Nanobody mutations against the CRISPR protein Csm2

The target was Csm2 from Alicyclobacillaceae, a small subunit of type III CRISPR interference complexes. The site combined helical surface with neighboring loops, offering an acidic side chain, exposed backbone and several aromatic rings.

Target sequence: MTQPPRQDKNGSSAGPNASRPQSRPAPTYNNGYSSAYLAKGYYTDDSKKQIRREIIVEDAERIAHALFSKKMTSTTLYRFFNILRVAYDQLQADKKRDFRAVVNKIDILEPEAKKAVQRDVAPHMFFNFIRDNVRLARQGEENLRAFLRHYQSVICYFPENKKN

Starting nanobody: QVQLQESGGGLVQAGGSLRLSCAASGRTFSRYAMGWFRQAPGKEREFVAAISRAGVYTYDADSVKGRFAISRDNAKNTVYLQMNSLKPEDTAVYYCAAARNVLNLYEEENYDYWGQGTQVTVSS

Folding the sequences together gives this model.
């Protein structure tokens, strides 16, 4: 048996051979989710006037479907949306538009998502979705608005089991 | 804080099945996510499967998807790995592991406690 020693440093040591020996993450964690879609940010250009169509449509649909396939609950999905919406509404109601006054409300989403995973009310994929988007959303008002719109689209694409 | 003991390994023909068990002793088994890893001779230990604290969510490596199923019984402080359609490349020592941190269950560094391992040998 080969357990790592407790005092070993995490794999940030010298050289490419110090990186993790794994070829890639297991796809069942990622089942259609990847942070690659966020590499260009939310907007079509630096003016930040127009959110990319992919963010609102294709990526949102893919993420909603992946969350549903991993048995994400709509209750938890909506709860996190409401936290985000309250932070955005607070910023919109603030005459000074002080983004720093709401940034902690955005940052709390990540530990709250960890707690949801701990309580078995969200799959690990949901934590990754929150973490990656919070990294962008905390940068400023425009990215917060884009994350809110993106999340709203995910909710819109989240499947319903209703039959008529 | 938890001690883990695997059982159920052995020799099996290709195409056969085995069920591994991992009995936990100590405090608060239900507060740990659980994982199975395996190590073949001369290779690095690799992720096989993981299960959330209450057992609602499971995670599999691609190499075992559809063939292996992880489950747990928190009343019995036991986690299981059902292995079906076994192949010679599944031959390895299988380790049970427990993690307080429920994130990154694919990564062996995230696991706090480990069992001694049980040998699974699949003959062709």
């Amino acid at each position: 048996m080969t357990q790592p020693p407790r005092q070993d440093k995490n794999g940030s040591s010298a050289g490419p051979n110090a990186s993790r020996p794994q070829s890639r993450p297991a796809p069942t964690y990622n089942n259609g989710y990847s942070s690659a879609y966020l590499a260009k940010g939310y907007y079509t250009d630096d003016s930040k006037k127009q959110i990319r169509r992919e963010i609102i449509v294709e990526d949102a649909e893919r993420i909603a479907h992946a969350l549903f396939s991993k048995k994400m609950t709509s209750t938890t999905l909506y709860r996190f949306f409401n936290i985000l919406r309250v932070a955005y509404d607070q910023l919109q109601a603030d005459k000074k538009r002080d983004f720093r006054a709401v940034v902690n409300k955005i940052d709390i989403l990540e530990p709250e998502a960890k707690k949801a995973v701990q309580r078995d009310v969200a799959p690990h994929m949901f934590f990754n979705f929150i973490r990656d988007n919070v990294r962008l959303a905390r940068q400023g008002e425009e990215n917060l608005r884009a994350f809110l719109r993106h999340y709203q689209s995910v909710i819109c694409y989240f499947p319903e089991n209703k039959k008529n | 804080q938890v001690q883990l003991q695997e059982s159920g390994g052995g020799l099996v023909q290709a195409g056969g099945s085995l069920r591994l068990s991992c009995a936990a002793s100590g405090r608060t088994f239900s507060r740990y996510a659980m994982g199975w890893f395996r190590q073949a001779p001369g290779k690095e230990r690799e992720f096989v499967a993981a299960i959330s604290r209450a057992g609602v969510y499971t995670y599999d490596a691609d190499s075992v998807k559809g063939r292996f199923a992880i489950s747990r019984d928190n009343a019995k402080n036991t986690v299981y790995l059902q292995m079906n359609s076994l192949k010679p490349e599944d031959t390895a020592v299988y380790y049970c592991a427990a993690a307080r941190n429920v994130l990154n269950l694919y990564e062996e560094e995230n696991y706090d406690y480990w069992g001694q391992g049980t040998q699974v040998t699949v003959s062709s």

Residues are numbered sequentially along each chain, not by an antibody scheme. Every structure and effect on binding described here was computed, and none was measured.

At the start, the binder's CDR2 surrounded target D120, with binder Y57 lying against target K70, K71 and D120 through P123. In CDR3, binder L103 rested on a helical patch of target K114, V117, H124 and F127. Binder F47, Y59 and Y106 gathered around target Y29. Each mutant was made from the best design so far, called the incumbent, and compared with it.

1. R to I at position 53 (CDR2) with L to F at position 103 (CDR3) ranked worse. Binder R53 had leaned on target Q118 and hydrogen-bonded to D120 through its backbone, while binder L103 occupied the helical patch. The mutant could not be placed reliably, so neither mutation could be singled out. The starting design stayed.

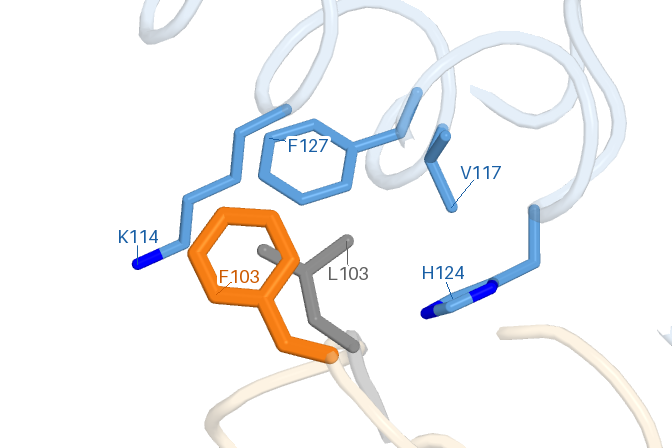
L to F at position 103, overlaid on the earlier pose, with the old side chain gray, the new one orange and target K114, V117, H124 and F127 blue. These views use one predicted model apiece and draw its polar contacts as dashes; the text goes by what most predictions agree on, which may be fewer bonds.

2. L to F at position 105 (CDR3) underperformed in silico and was dropped. The leucine had only grazed target Y29. A larger, stiffer ring may have disturbed the loop, but there was no dependable model of the complex to confirm this.

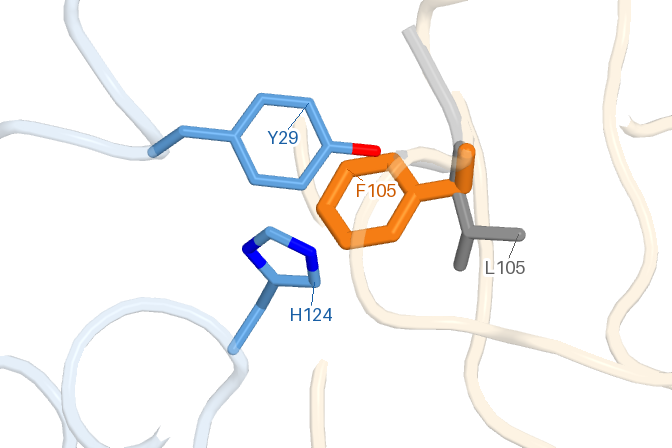
L to F at position 105, overlaid on the earlier pose near target Y29 and H124.

3. G to R at position 55 (CDR2) was computed to be unfavorable, leaving the incumbent unchanged. The glycine had sat at the fringe of target D120, and the mutant's placement was uncertain. Although arginine complements aspartate in charge, this turn may have needed glycine's backbone freedom.

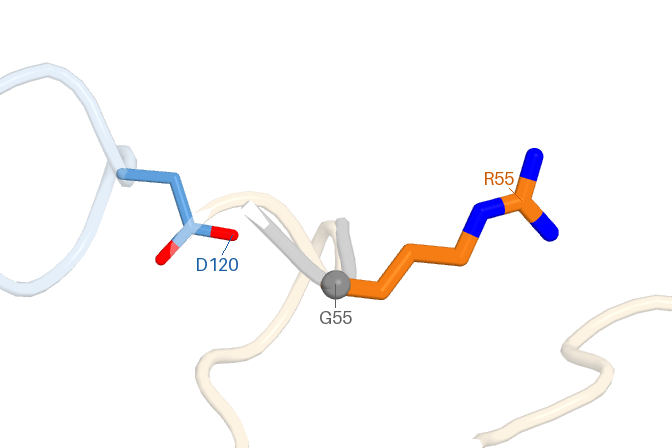
G to R at position 55, beside target D120.

4. A to K at position 54 (CDR2), V to S at position 102 (CDR3) and L to F at position 103 together were predicted to bind better, and became the incumbent. Binder S102 exchanged valine's packing against target V117 and Q118 for a hydrogen bond to D120. Binder K54 kept alanine's contacts with D120 while adding positive charge nearby, and binder F103 covered the same patch as leucine, perhaps more fully. As the pose moved, binder N104 gained a side-chain hydrogen bond to target H124, although binder K65 approached the like-charged target K70. No mutation could be credited alone.

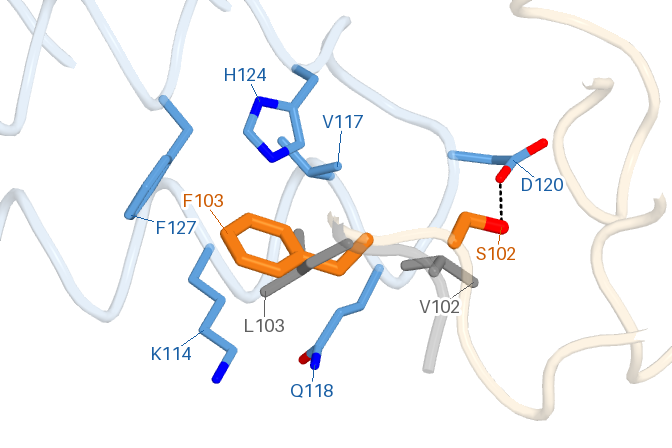
L to F at position 103 and V to S at position 102, with the old binder overlaid on the new pose, among target K114, V117, Q118, D120, H124 and F127.

5. Y to N at position 57 (CDR2), with E to D at position 109 and N to Q at position 110 (both CDR3), lowered predicted affinity and was discarded. Binder N57 hydrogen-bonded to target D120 and the backbone of A122 and H124, but retained tyrosine's packing only at P123. Binder D109 formed a salt bridge with target R20, and position 110 made no lasting contact either way. The new polar contacts possibly failed to repay the lost ring surface.

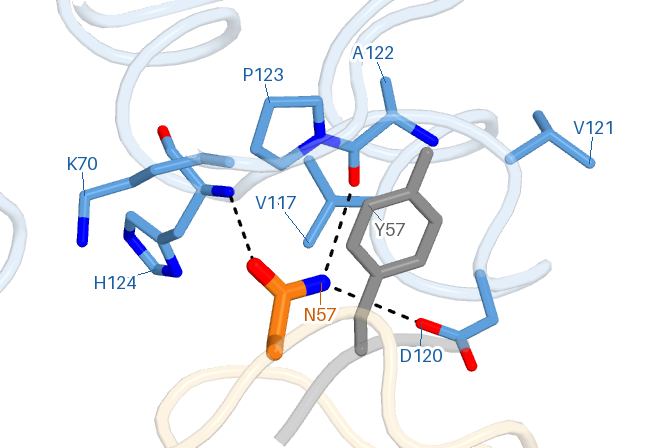
Y to N at position 57, shown with target D120, V121, A122, P123 and H124.

6. R to I at position 53, on its own, outperformed the incumbent in silico and was kept. The arginine by now only skimmed target Q118, R119 and D120. With isoleucine, the backbone hydrogen bond to D120 returned, and binder S102 settled against target Q118, suggesting better loop seating. Mutant 1 had also carried I53 and F103, so the value of that pair apparently depended on K54, S102 or both.

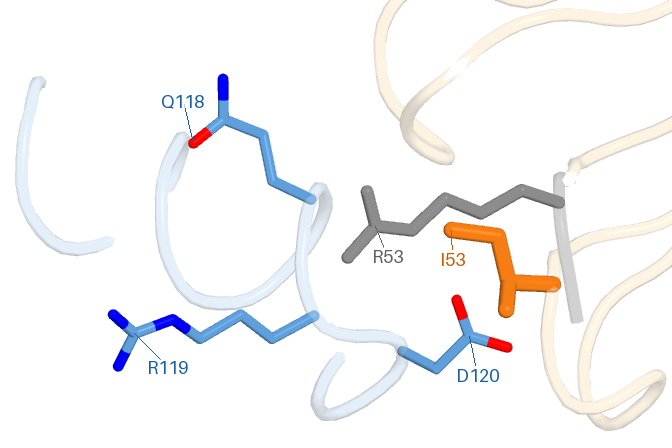
R to I at position 53, next to target Q118, R119 and D120.

7. S to E at position 102 plus Y to W at position 106 (CDR3) ranked far worse and was not retained. Binder S102 had hydrogen-bonded to target D120, and binder Y106 had rested on target Y29. No trustworthy pose emerged. Repulsion between glutamate and D120 was plausible, as was crowding by tryptophan.

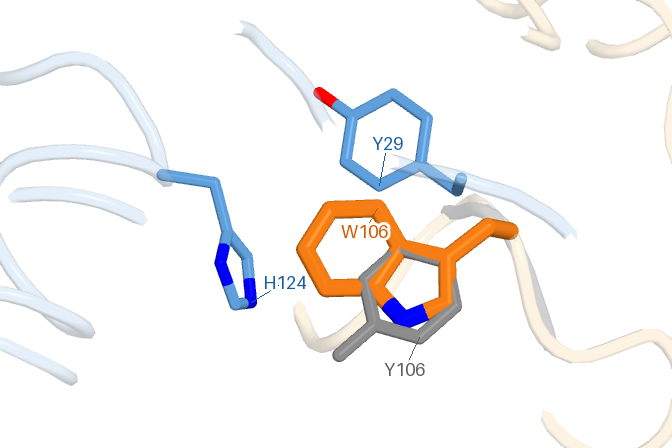
Y to W at position 106, overlaid on the earlier pose by target Y29 and H124.

8. N to G at position 104 (CDR3) with E to K at position 109 raised predicted affinity, giving a new incumbent. Glycine gave up asparagine's side-chain hydrogen bond to target H124 but preserved the backbone one. Binder E109 had merely brushed target R6, and lysine found no stable partner. Backbone-to-backbone hydrogen bonds appeared between binder S102 and target Q118, and between binder D62 and target T28. Glycine may have let CDR3 sit closer, though its effect was not isolated.

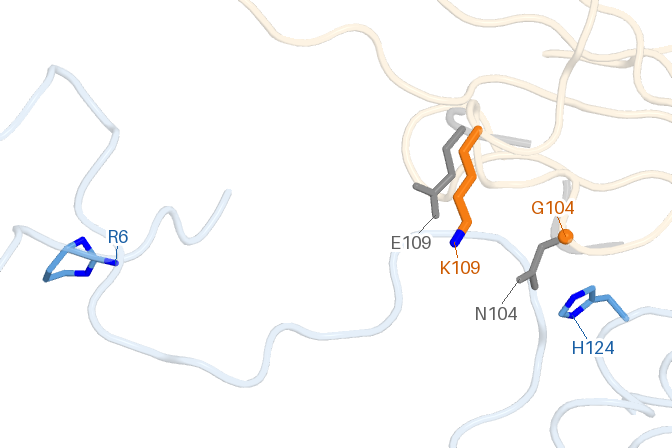
N to G at position 104 and E to K at position 109, with target R6 and H124.

9. S to Y at position 52 (CDR2) with F to L at position 103 was predicted to bind far worse, so the incumbent stood. Binder S52 had hydrogen-bonded to target D120, and binder F103 had covered the helical patch and target Q118. The mutant had no reliable placement. Tyrosine may have been too bulky beside D120, and leucine may have filled the patch less well.

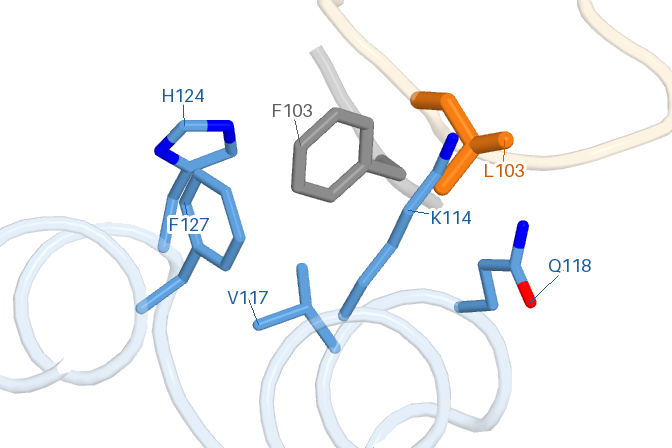
F to L at position 103, overlaid on the earlier pose against target K114, V117, Q118, H124 and F127.

10. S to D at position 102 was computed to be strongly unfavorable and was rejected. It replaced a hydroxyl bonded to target D120 with a carboxylate. The resulting pose was uncertain, but charge repulsion was a likely cause, consistent with the glutamate in mutant 7.

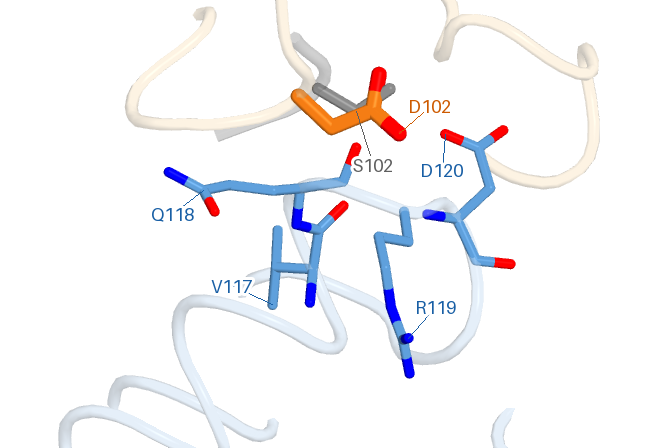
S to D at position 102, overlaid on the earlier pose beside target V117, Q118, R119 and D120.

11. I to L at position 53, N to H at position 101 (CDR3) and S to D at position 102 ranked far worse and were dropped. Binder I53 had bonded to target D120 through its backbone, and binder N101 had touched target Q118. Again the complex could not be modelled with confidence. The aspartate alone had caused a large drop, so little could be learned about its companions.

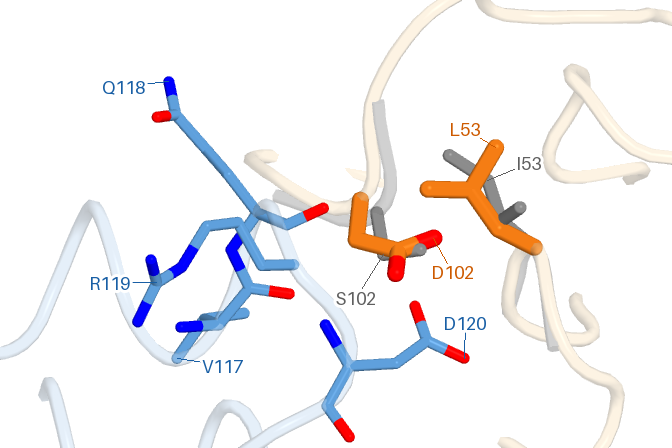
S to D at position 102 and I to L at position 53, overlaid on the earlier pose with target V117 through D120.

12. F to I at position 103 gave much lower predicted affinity, and phenylalanine stayed. Isoleucine still reached target K114, V117, H124 and F127, but not Q118. That glutamine also lost its packing with binder N101 and its backbone bond to binder S102. The broad, flat ring probably positioned this stretch of CDR3 better than a smaller, branched side chain could.

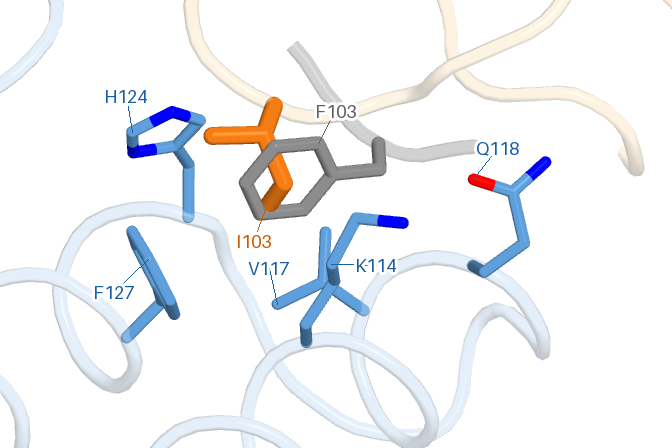
F to I at position 103, facing target K114, V117, Q118, H124 and F127.

13. Y to H at position 59 (CDR2) with S to R at position 102 underperformed badly in silico and was set aside. Tyrosine had lain against target H124 and hydrogen-bonded to its backbone, whereas histidine contacted target Y29 instead. Arginine lost serine's bonds to target Q118 and D120 and scarcely reached V117 and Q118. It may have been too long for this spot despite its complementary charge, though either mutation could have caused the drop.

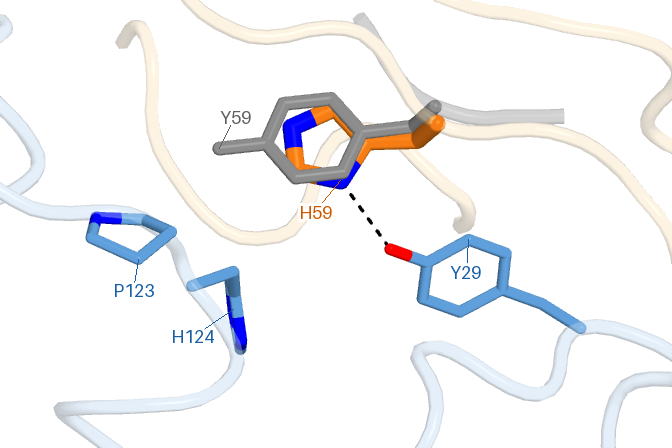
Y to H at position 59, near target Y29, P123 and H124.

14. S to T at position 52, V to E at position 56 and Y to W at position 57, all in CDR2, were predicted to bind far worse. None was kept. Binder S52 had bonded to target D120, binder V56 had been marginal, and binder Y57 had lain along the target loop, bonding to the backbone of V121 and A122. Without a credible pose, crowding and repulsion from D120 remained guesses.

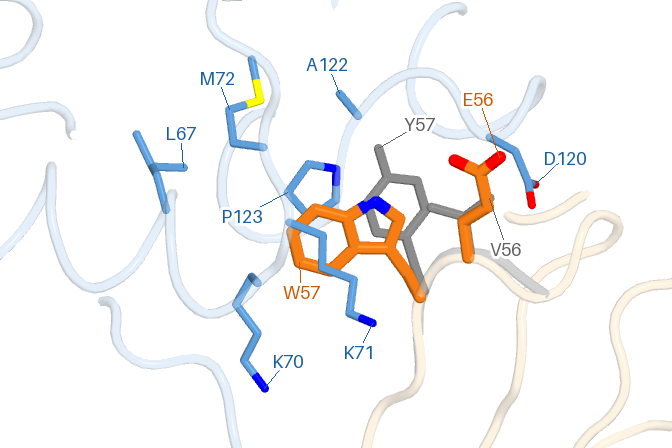
Y to W at position 57 and V to E at position 56, overlaid on the earlier pose near target K70, K71, D120, A122 and P123.

15. S to G at position 52 with Y to R at position 57 ranked better and became the incumbent. Arginine kept most of tyrosine's packing, formed a salt bridge with target D120, and hydrogen-bonded to the backbone of K70, K71, D120 and V121. Its charged tip was well suited to an acid surrounded by carbonyls. Binder positions 52 and 102 lost their hydrogen bonds to D120, while the backbone of binder T58 gained one to target K70. Glycine may have made room for arginine, but neither was tested separately.

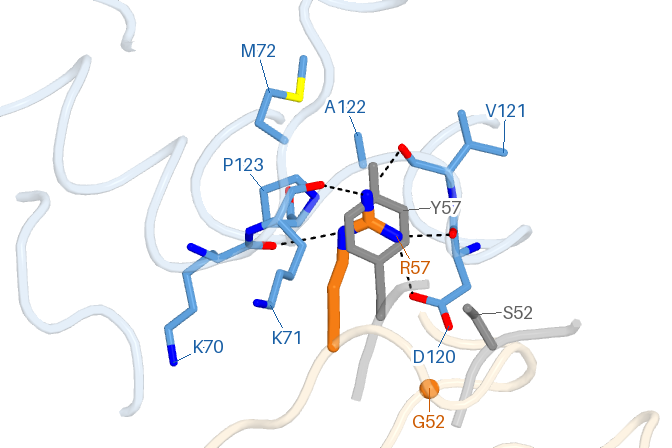
Y to R at position 57 and S to G at position 52, with target K70 through M72 and D120 through P123.

16. S to G at position 102, Y to H at position 111 and D to G at position 112, all in CDR3, were computed to be unfavorable and were not adopted. Binder G102 preserved the backbone bond to target Q118 but no longer rested on D120. Positions 111 and 112 had no persistent target contact before or after, so any effect was presumably indirect. In the shifted pose, binder I53 lost its bond to target D120, and binder R57 and T58 lost theirs to target K70.

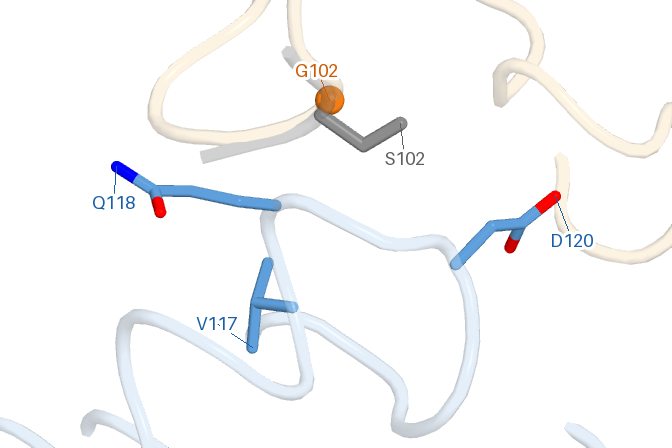
S to G at position 102, beside target V117, Q118 and D120.

The best design overall was mutant 15, which ranked far better than the start and had a confidently predicted interface. It carried G52, I53, K54, R57, S102, F103, G104 and K109.

Final nanobody: QVQLQESGGGLVQAGGSLRLSCAASGRTFSRYAMGWFRQAPGKEREFVAAIGIKGVRTYDADSVKGRFAISRDNAKNTVYLQMNSLKPEDTAVYYCAAARNSFGLYEEKNYDYWGQGTQVTVSS

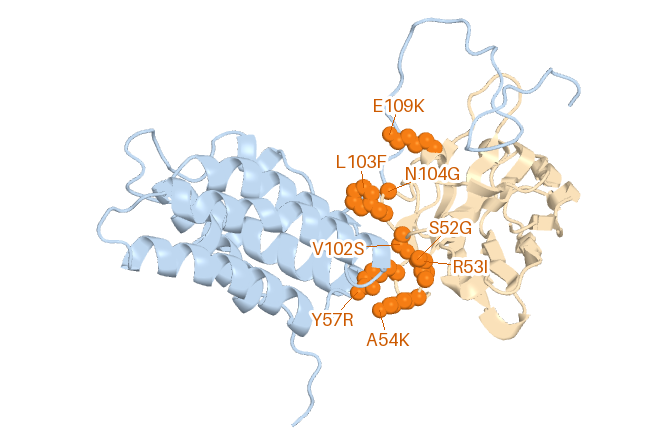
The final complex, with the target pale blue, the binder pale orange and side chains that differ from the start as orange spheres.

The predictions favored a binder that surrounded target D120 with backbone hydrogen bonds from positions 53 and 54 and an arginine at 57, accompanied by glycine at 52. They also favored phenylalanine at binder position 103 over the target's helical patch, flanked by a small serine at 102 and glycine at 104, whose backbones bonded to target Q118 and H124. Aromatic residues completed the interface, with binder Y59 on target H124 and binder F47 and Y106 on target Y29.

The clearest things to avoid, by these predictions, were aspartate at 102, isoleucine at 103, arginine at 55 and phenylalanine at 105. Larger residues at 52, glutamate, arginine or glycine at 102, asparagine or tryptophan at 57, and histidine at 59 were also suspect, but were tested only alongside other mutations.